# Editing a nanobody against a FeoA-like domain

The site on this target, a ferrous iron transporter FeoA-like domain-containing protein from Eubacteriales, posed a mixed chemical problem. Apolar side chains on helices and strands lay beside positive charges and exposed backbone, so a binder had to cover greasy surface while accommodating polar groups. All structures and binding effects described here were computed, and none was measured.

Target sequence: MNLLNGVIGNEYIVLNINVDENIGRRLQALGLTNGTRVKILNNKKSGSIIFKVRGTRLAIGKKIAEGILVSEEE

Starting nanobody: QVQLVESGGSLVQPGGSLRLSCAASGRTSSIAFMGWFRQAPGKEREFVAAIIWSDGSTNYADSAKGRFTLSRDNTKNTVYLQMNSLKPDDTAVYYCAAIIASREIFALEDADYWGQGTQVTVSS

Backbone model:
Amino acid sequence: MNLLNGVIGNEYIVLNINVDENIGRRLQALGLTNGTRVKILNNKKSGSIIFKVRGTRLAIGKKIAEGILVSEEE
Amino acid sequence: QVQLVESGGSLVQPGGSLRLSCAASGRTSSIAFMGWFRQAPGKEREFVAAIIWSDGSTNYADSAKGRFTLSRDNTKNTVYLQMNSLKPDDTAVYYCAAIIASREIFALEDADYWGQGTQVTVSS
């Protein structure tokens, strides 16, 4: 279960972030860490995934989203 | 390296419509996002709508959904915000914003370039 498969409007909890070290550091600086709640705002398979974390809207590419493991929240 | 020029702000009655435009010039080939933010008196700047340049996908703030439509002109590096069913709460300076991507990670609220703003006033 990774962020790329997130459903628009649903919220998830970040379990693990398996990406390049520099990318991971950037994500943490923007507030995305293990245990963080995220909400999917837009998800196009051929494009970017937009999600909300701590009041900030992040857009990330498909490869990065595949490296972000999440669990359903409900 | 990128200049953004907004236009279209005006005084309108509640329920009215406006179309804002933002033209980008300069080194526009590196733009990843263009979008709109707004700032009402005494409030922090808030997100309104954005479009991902590479695939045309859009995202709207909850306050804009169903009333505002963001579109782009692929030939002119221009985005448009069609605002319908305007309410007094929509009164604000509307800023065009652009994000330059050197990587695949963007925070929409931390745009690299901003326009000077265009005033929208909704009042009877």
């Amino acid at each position: 279960m990774n962020l790329l498969n997130g459903v628009i409007g649903n919220e998830y909890i970040v379990l693990n972030i398996n990406v390049d070290e520099n990318i991971g550091r950037r994500l943490q600086a923007l507030g995305l860490t293990n245990g963080t709640r995220v909400k999917i705002l837009n998800n196009k398979k051929s494009g970017s995934i937009i999600f909300k974390v701590r009041g900030t809207r992040l857009a990330i590419g498909k490869k990065i989203a595949e490296g972000i493991l999440v669990s359903e929240e409900e | 390296q990128v200049q953004l020029v907004e236009s279209g702000g005006s005084l309108v009655q509640p329920g009215g419509s406006l179309r804002l435009s933002c033209a980008a010039s300069g080194r526009t080939s590196s733009i990843a996002f263009m979008g709109w933010f707004r700032q009402a008196p005494g409030k922090e700047r808030e997100f309104v709508a954005a479009i991902i340049w590479s695939d045309g996908s859009t995202n709207y703030a909850d306050s804009a959904k169903g009333r505002f439509t963001l579109s782009r002109d692929n030939t002119k590096n221009t985005v448009y915000l069609q605002m319908n069913s305007l309410k007094p709460d929509d009164t604000a300076v509307y800023y065009c914003a652009a994000i330059i991507a050197s990587r695949e990670i963007f925070a929409l609220e931390d745009a690299d370039y901003w326009g000077q703003g265009t005033q929208v006033t909704v009042s009877s």

Numbering runs sequentially along each chain, without an antibody scheme. Edits always refer to the binder.

Initially, binder CDR2 lay against target L41, N42, K44 and I50. CDR3 hydrogen-bonded to the backbone of target R57, A59 and G61, while its I105 reached the target's helices. This design served as the first lead.

## N59V, F106Y and L108F

This mutant ranked higher than the start and became the current lead. Binder V59 kept target L41 and added I50, which F108 also reached. Y106 retained the backbone bond to target A59, although binder E104 lost its bond to target G61. Better apolar coverage of I50 may have helped, but no edit was isolated.

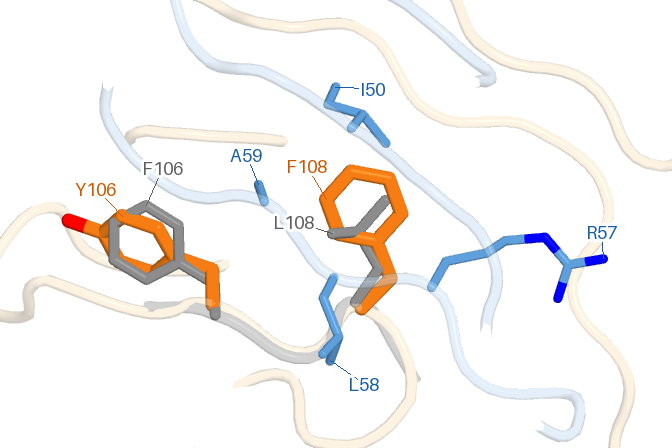
Binder L108F and F106Y near target I50, R57, L58 and A59, with old side chains gray, new ones orange and target residues blue. Each close-up shows one of several predicted models, with close polar atoms joined by dashes; a bond that most other predictions lack is treated as absent in the text.

## Y106L and E109Y

The pair was far inferior by the score and was dropped. No reliable pose emerged. Binder E109 had formed a salt bridge with target R57, which neutral tyrosine cannot replace, though either edit could have contributed.

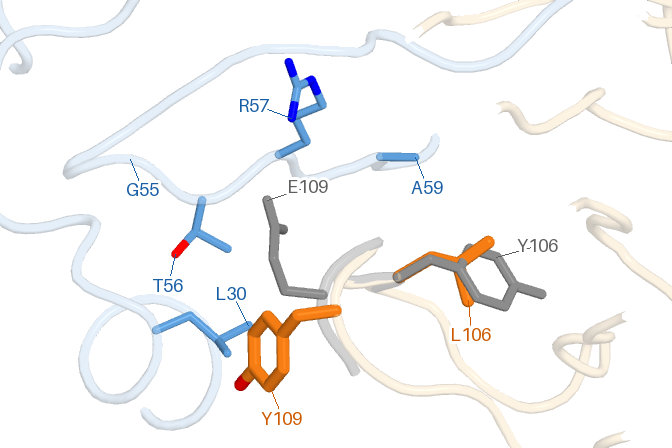
Binder E109Y and Y106L near target T56, R57 and A59.

## E104P

Proline at 104 outperformed the current lead in silico and was kept. Like the glutamate, it rested against target I23, and binder D55 gained contact with target K44. The ring plausibly stiffened CDR3 while removing a charge beside an apolar residue.

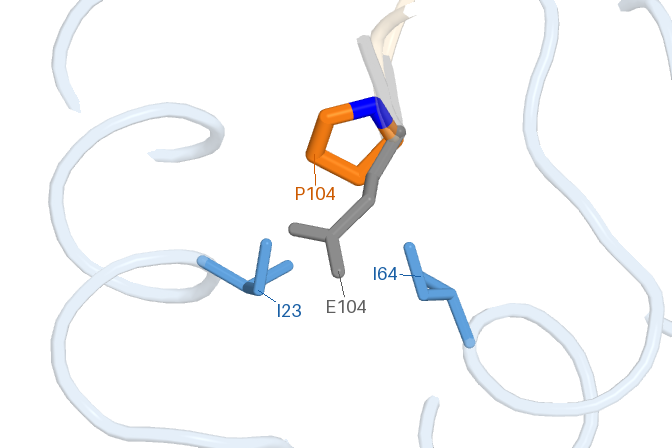
Binder E104P near target I23 and I64.

## R103F and E109D

Together these edits were predicted to be severely damaging and were discarded. Binder F103 met target R26, where the arginine had held no steady contact. The shorter D109, however, lost the salt bridge and backbone hydrogen bond to target R57, and binder F108 left target I50. Those losses may have outweighed the gain.

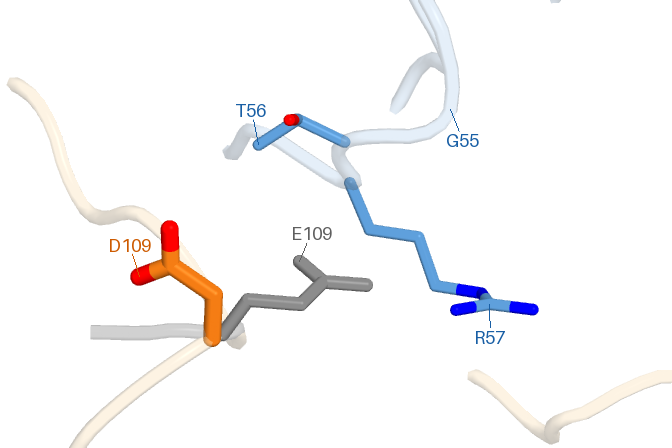
Binder E109D near target G55, T56 and R57.

## G56N, S57Y and E109R

This mutant ranked far lower and was set aside. Binder N56 found no steady partner. Y57 hydrogen-bonded to the backbone of target L41, but binder D55 and T58 lost their bonds to target K44 and N42. R109 gave up the salt bridge to target R57, substituting a like charge that was probably unfavorable.

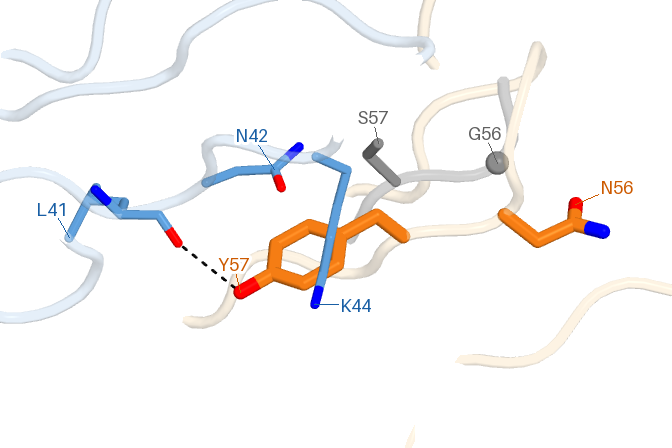
Binder S57Y and G56N near target L41, N42 and K44.

## F33K, F108L and D110N

The model rated this combination less likely to bind, so the current lead stood. Binder K33 lost the phenylalanine's contact with target A59, and L108 kept target R57 but left I50 and A59. N110 lost only glancing contacts. CDR2 also shed hydrogen bonds to target N42 and K44 while gaining a different one to N42, leaving the cause unresolved.

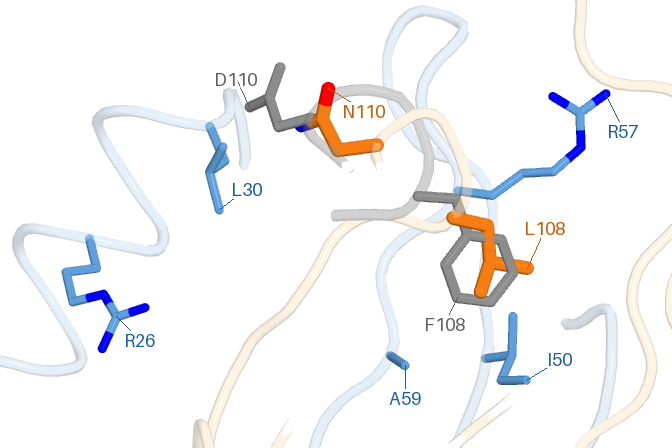
Binder F108L and D110N near target R26, L30, I50, R57 and A59.

## S57G, F108L and E109D

These edits proved superior by the score and were carried forward. Binder G57 only grazed target N42 and K44, whereas serine had rested on K44. This time L108 held target I50, and D109 preserved both the salt bridge and the backbone hydrogen bond to target R57. Aspartate could therefore serve here, but the contacts did not explain the gain.

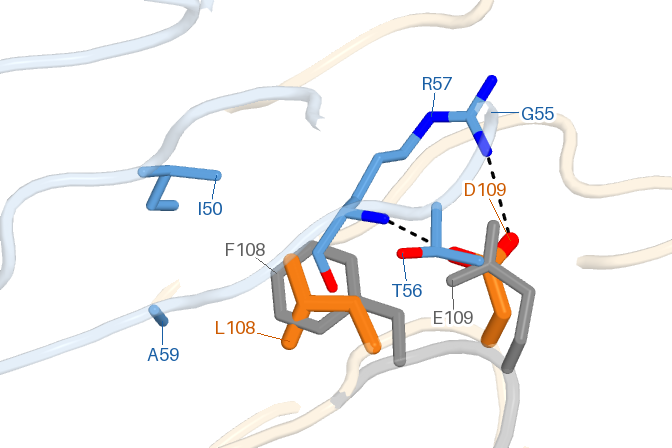
Binder F108L and E109D near target I50, T56, R57 and A59.

## G56V, G57S and R103F

The triple mutant underperformed badly in silico and was not kept. Binder V56 and S57 merely brushed the target, while F103 lay against target N22, I23 and R26. Binder D55 gained hydrogen bonds to target S48, but binder F33 and L108 left target A59 and I50, respectively.

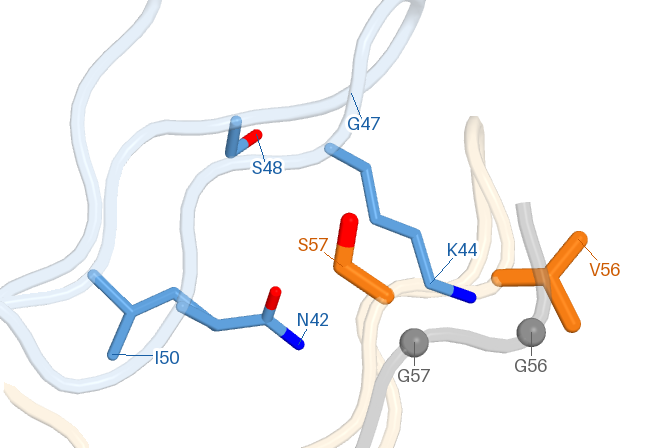
Binder G57S and G56V near target N42, K44, S48 and I50.

## G56V and R103F

With glycine retained at binder 57, these two edits still ranked far below the current lead and were dropped, so the serine was not needed for a large loss. Binder F103 gained target I23 and R26, and V56 skimmed target K44. The contacts offered no explanation. Branched valine may have strained the CDR2 turn, or phenylalanine may have disturbed CDR3.

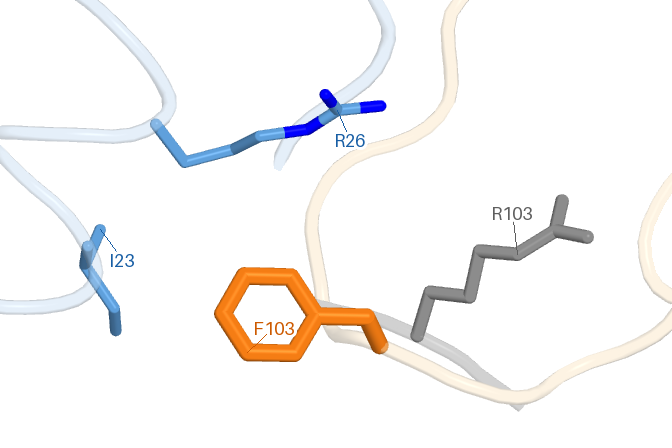
Binder R103F near target I23 and R26.

## F33V and Y106L

This pair was predicted to be advantageous and became the current lead. Binder V33 gave up target A59, while L106 restored the packing there that Y106 had by then lost. Binder D55 gained hydrogen bonds to target S48, although L108 left target I50. The smaller side chains may have fitted better together, but neither was tested alone.

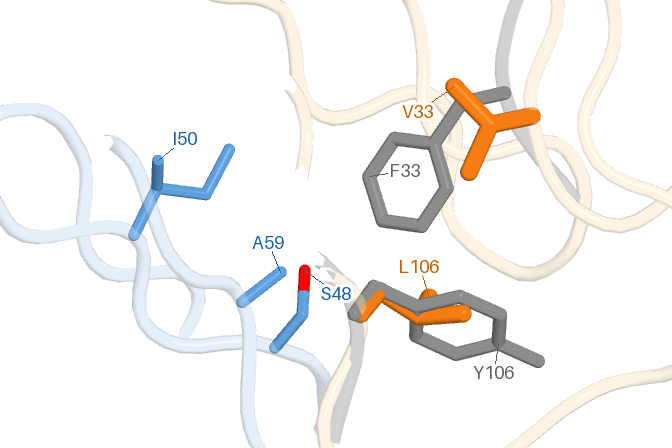
Binder Y106L and F33V near target S48, I50 and A59.

## I105Y

Tyrosine at 105 made the binder far less likely to bind, by the model, and was rejected. Isoleucine had nestled among target I23, R26, L27, L58 and I60. Tyrosine kept R26 and L27 and reached L30, but lost the rest as the pose shifted. Its long, polar-tipped ring was probably too large for this apolar pocket.

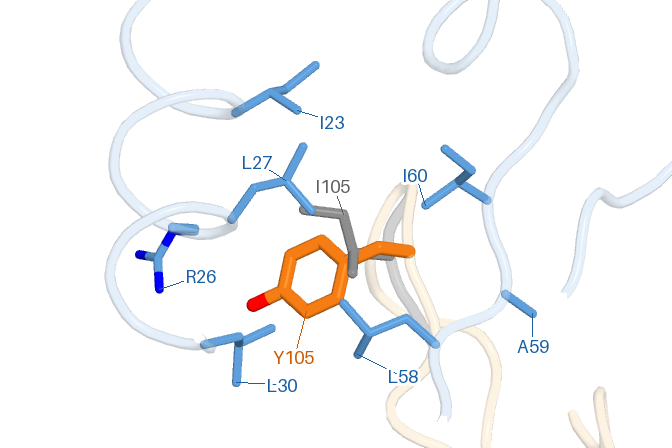
Binder I105Y near target I23, R26, L27, L30, L58 and I60.

## V59M, L106I and L108E

By the score, this mutant was greatly inferior, and it went no further. The model could not place it with confidence. The replaced residues had covered target L41, I50, A59 and R57. Putting a charge at binder 108, on a largely apolar strand surface, may have been costly, but the edits could not be separated.

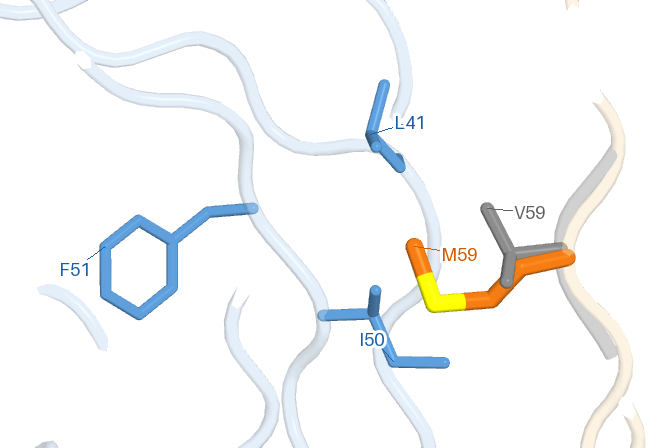
Binder V59M, overlaid on the earlier design's pose, near target L41, I50 and F51.

## L106F

Phenylalanine at 106 ranked lower, and leucine stayed. The backbone bond to target A59 survived, but the packing against it did not, although binder L108 picked up that residue. Aromatics at 106 had packed there in earlier designs, so leucine's better fit probably depended on its surroundings.

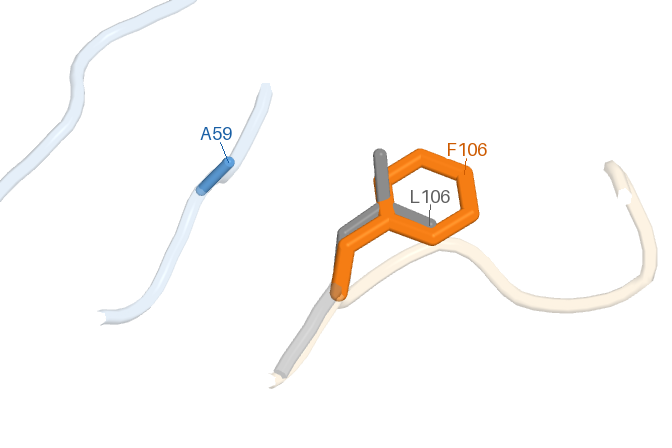
Binder L106F near target A59.

## I52K, G57S and P104T

The prediction for this set was heavy damage, so it was discarded. No dependable pose was found. Binder I52 had covered target I50, and P104 had covered target I23. A charge against the former or a looser loop beside the latter might have been responsible.

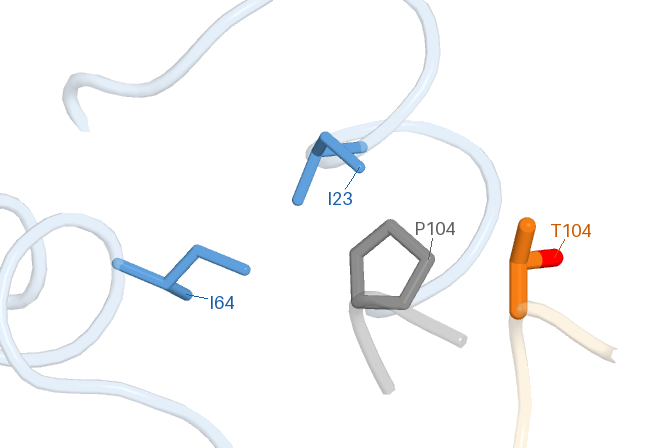
Binder P104T, overlaid on the earlier design's pose, near target I23 and I64.

## G56V, I105L and L108F

This mutant fell far below the current lead in silico and was dropped. Binder L105 gained a backbone hydrogen bond to target R26 but lost I23 and I60, suggesting a poorer pocket fit. F108 added target I50 and A59, while V56, like glycine, only grazed target K44. Binder D55 and D109 also lost hydrogen bonds, so no single edit could be blamed.

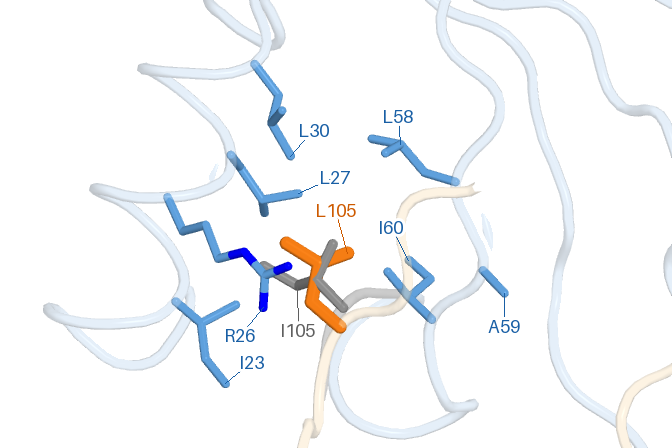
Binder I105L near target I23, R26, L27, L58 and I60.

## A107K

Lysine at 107 ranked much lower and was not retained. Alanine had lightly touched target R57 and L58. Lysine pressed against target T56 and L58, while binder D55 lost target K44. Its bulk and positive charge probably sat poorly beside apolar L58 and basic R57.

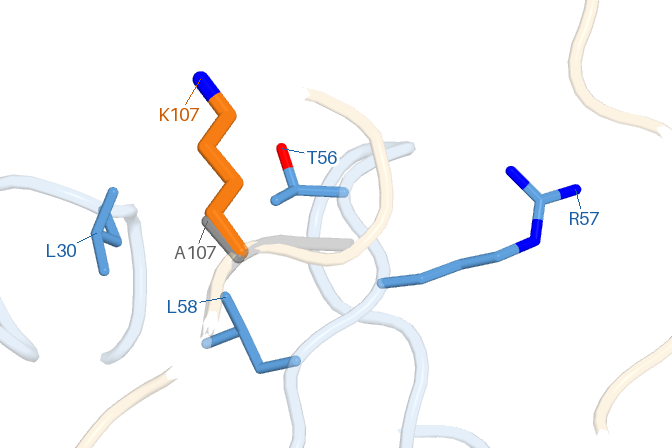
Binder A107K near target L30, T56, R57 and L58.

## What the predictions favor

The best design was the one produced by F33V and Y106L. It ranked far above the start, with a confidently modelled interface, and differed from it by F33V, S57G, N59V, E104P, F106L and E109D.

Final nanobody: QVQLVESGGSLVQPGGSLRLSCAASGRTSSIAVMGWFRQAPGKEREFVAAIIWSDGGTVYADSAKGRFTLSRDNTKNTVYLQMNSLKPDDTAVYYCAAIIASRPILALDDADYWGQGTQVTVSS

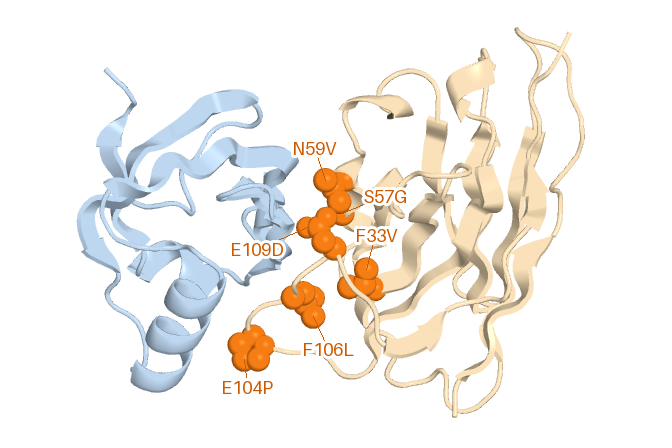
The final complex, with the target pale blue, the binder pale orange and side chains differing from the start as orange spheres.

The predictions favor a CDR3 that pairs with the target's strand while filling the neighboring pocket. Binder 105 suits isoleucine, reaching target I23, L27, L58 and I60, and 104 suits proline against target I23. Leucines at binder 106 and 108 pack on target A59 and R57 and bond to their backbone, with a small alanine between them. An acid at binder 109 pairs with target R57, which binder framework F47 also contacts. In CDR2, apolar I52 and V59 cover target I50, with V59 also reaching L41, while D55 and T58 hydrogen-bond to target S48 and N42.

The clearest things to avoid, by the model, are tyrosine at binder 105, lysine at 107 and, less severely, phenylalanine at 106 in the final setting. Losing the acid at 109, replacing glycine at 56 or placing phenylalanine at 103 always accompanied large predicted losses, though only alongside other edits.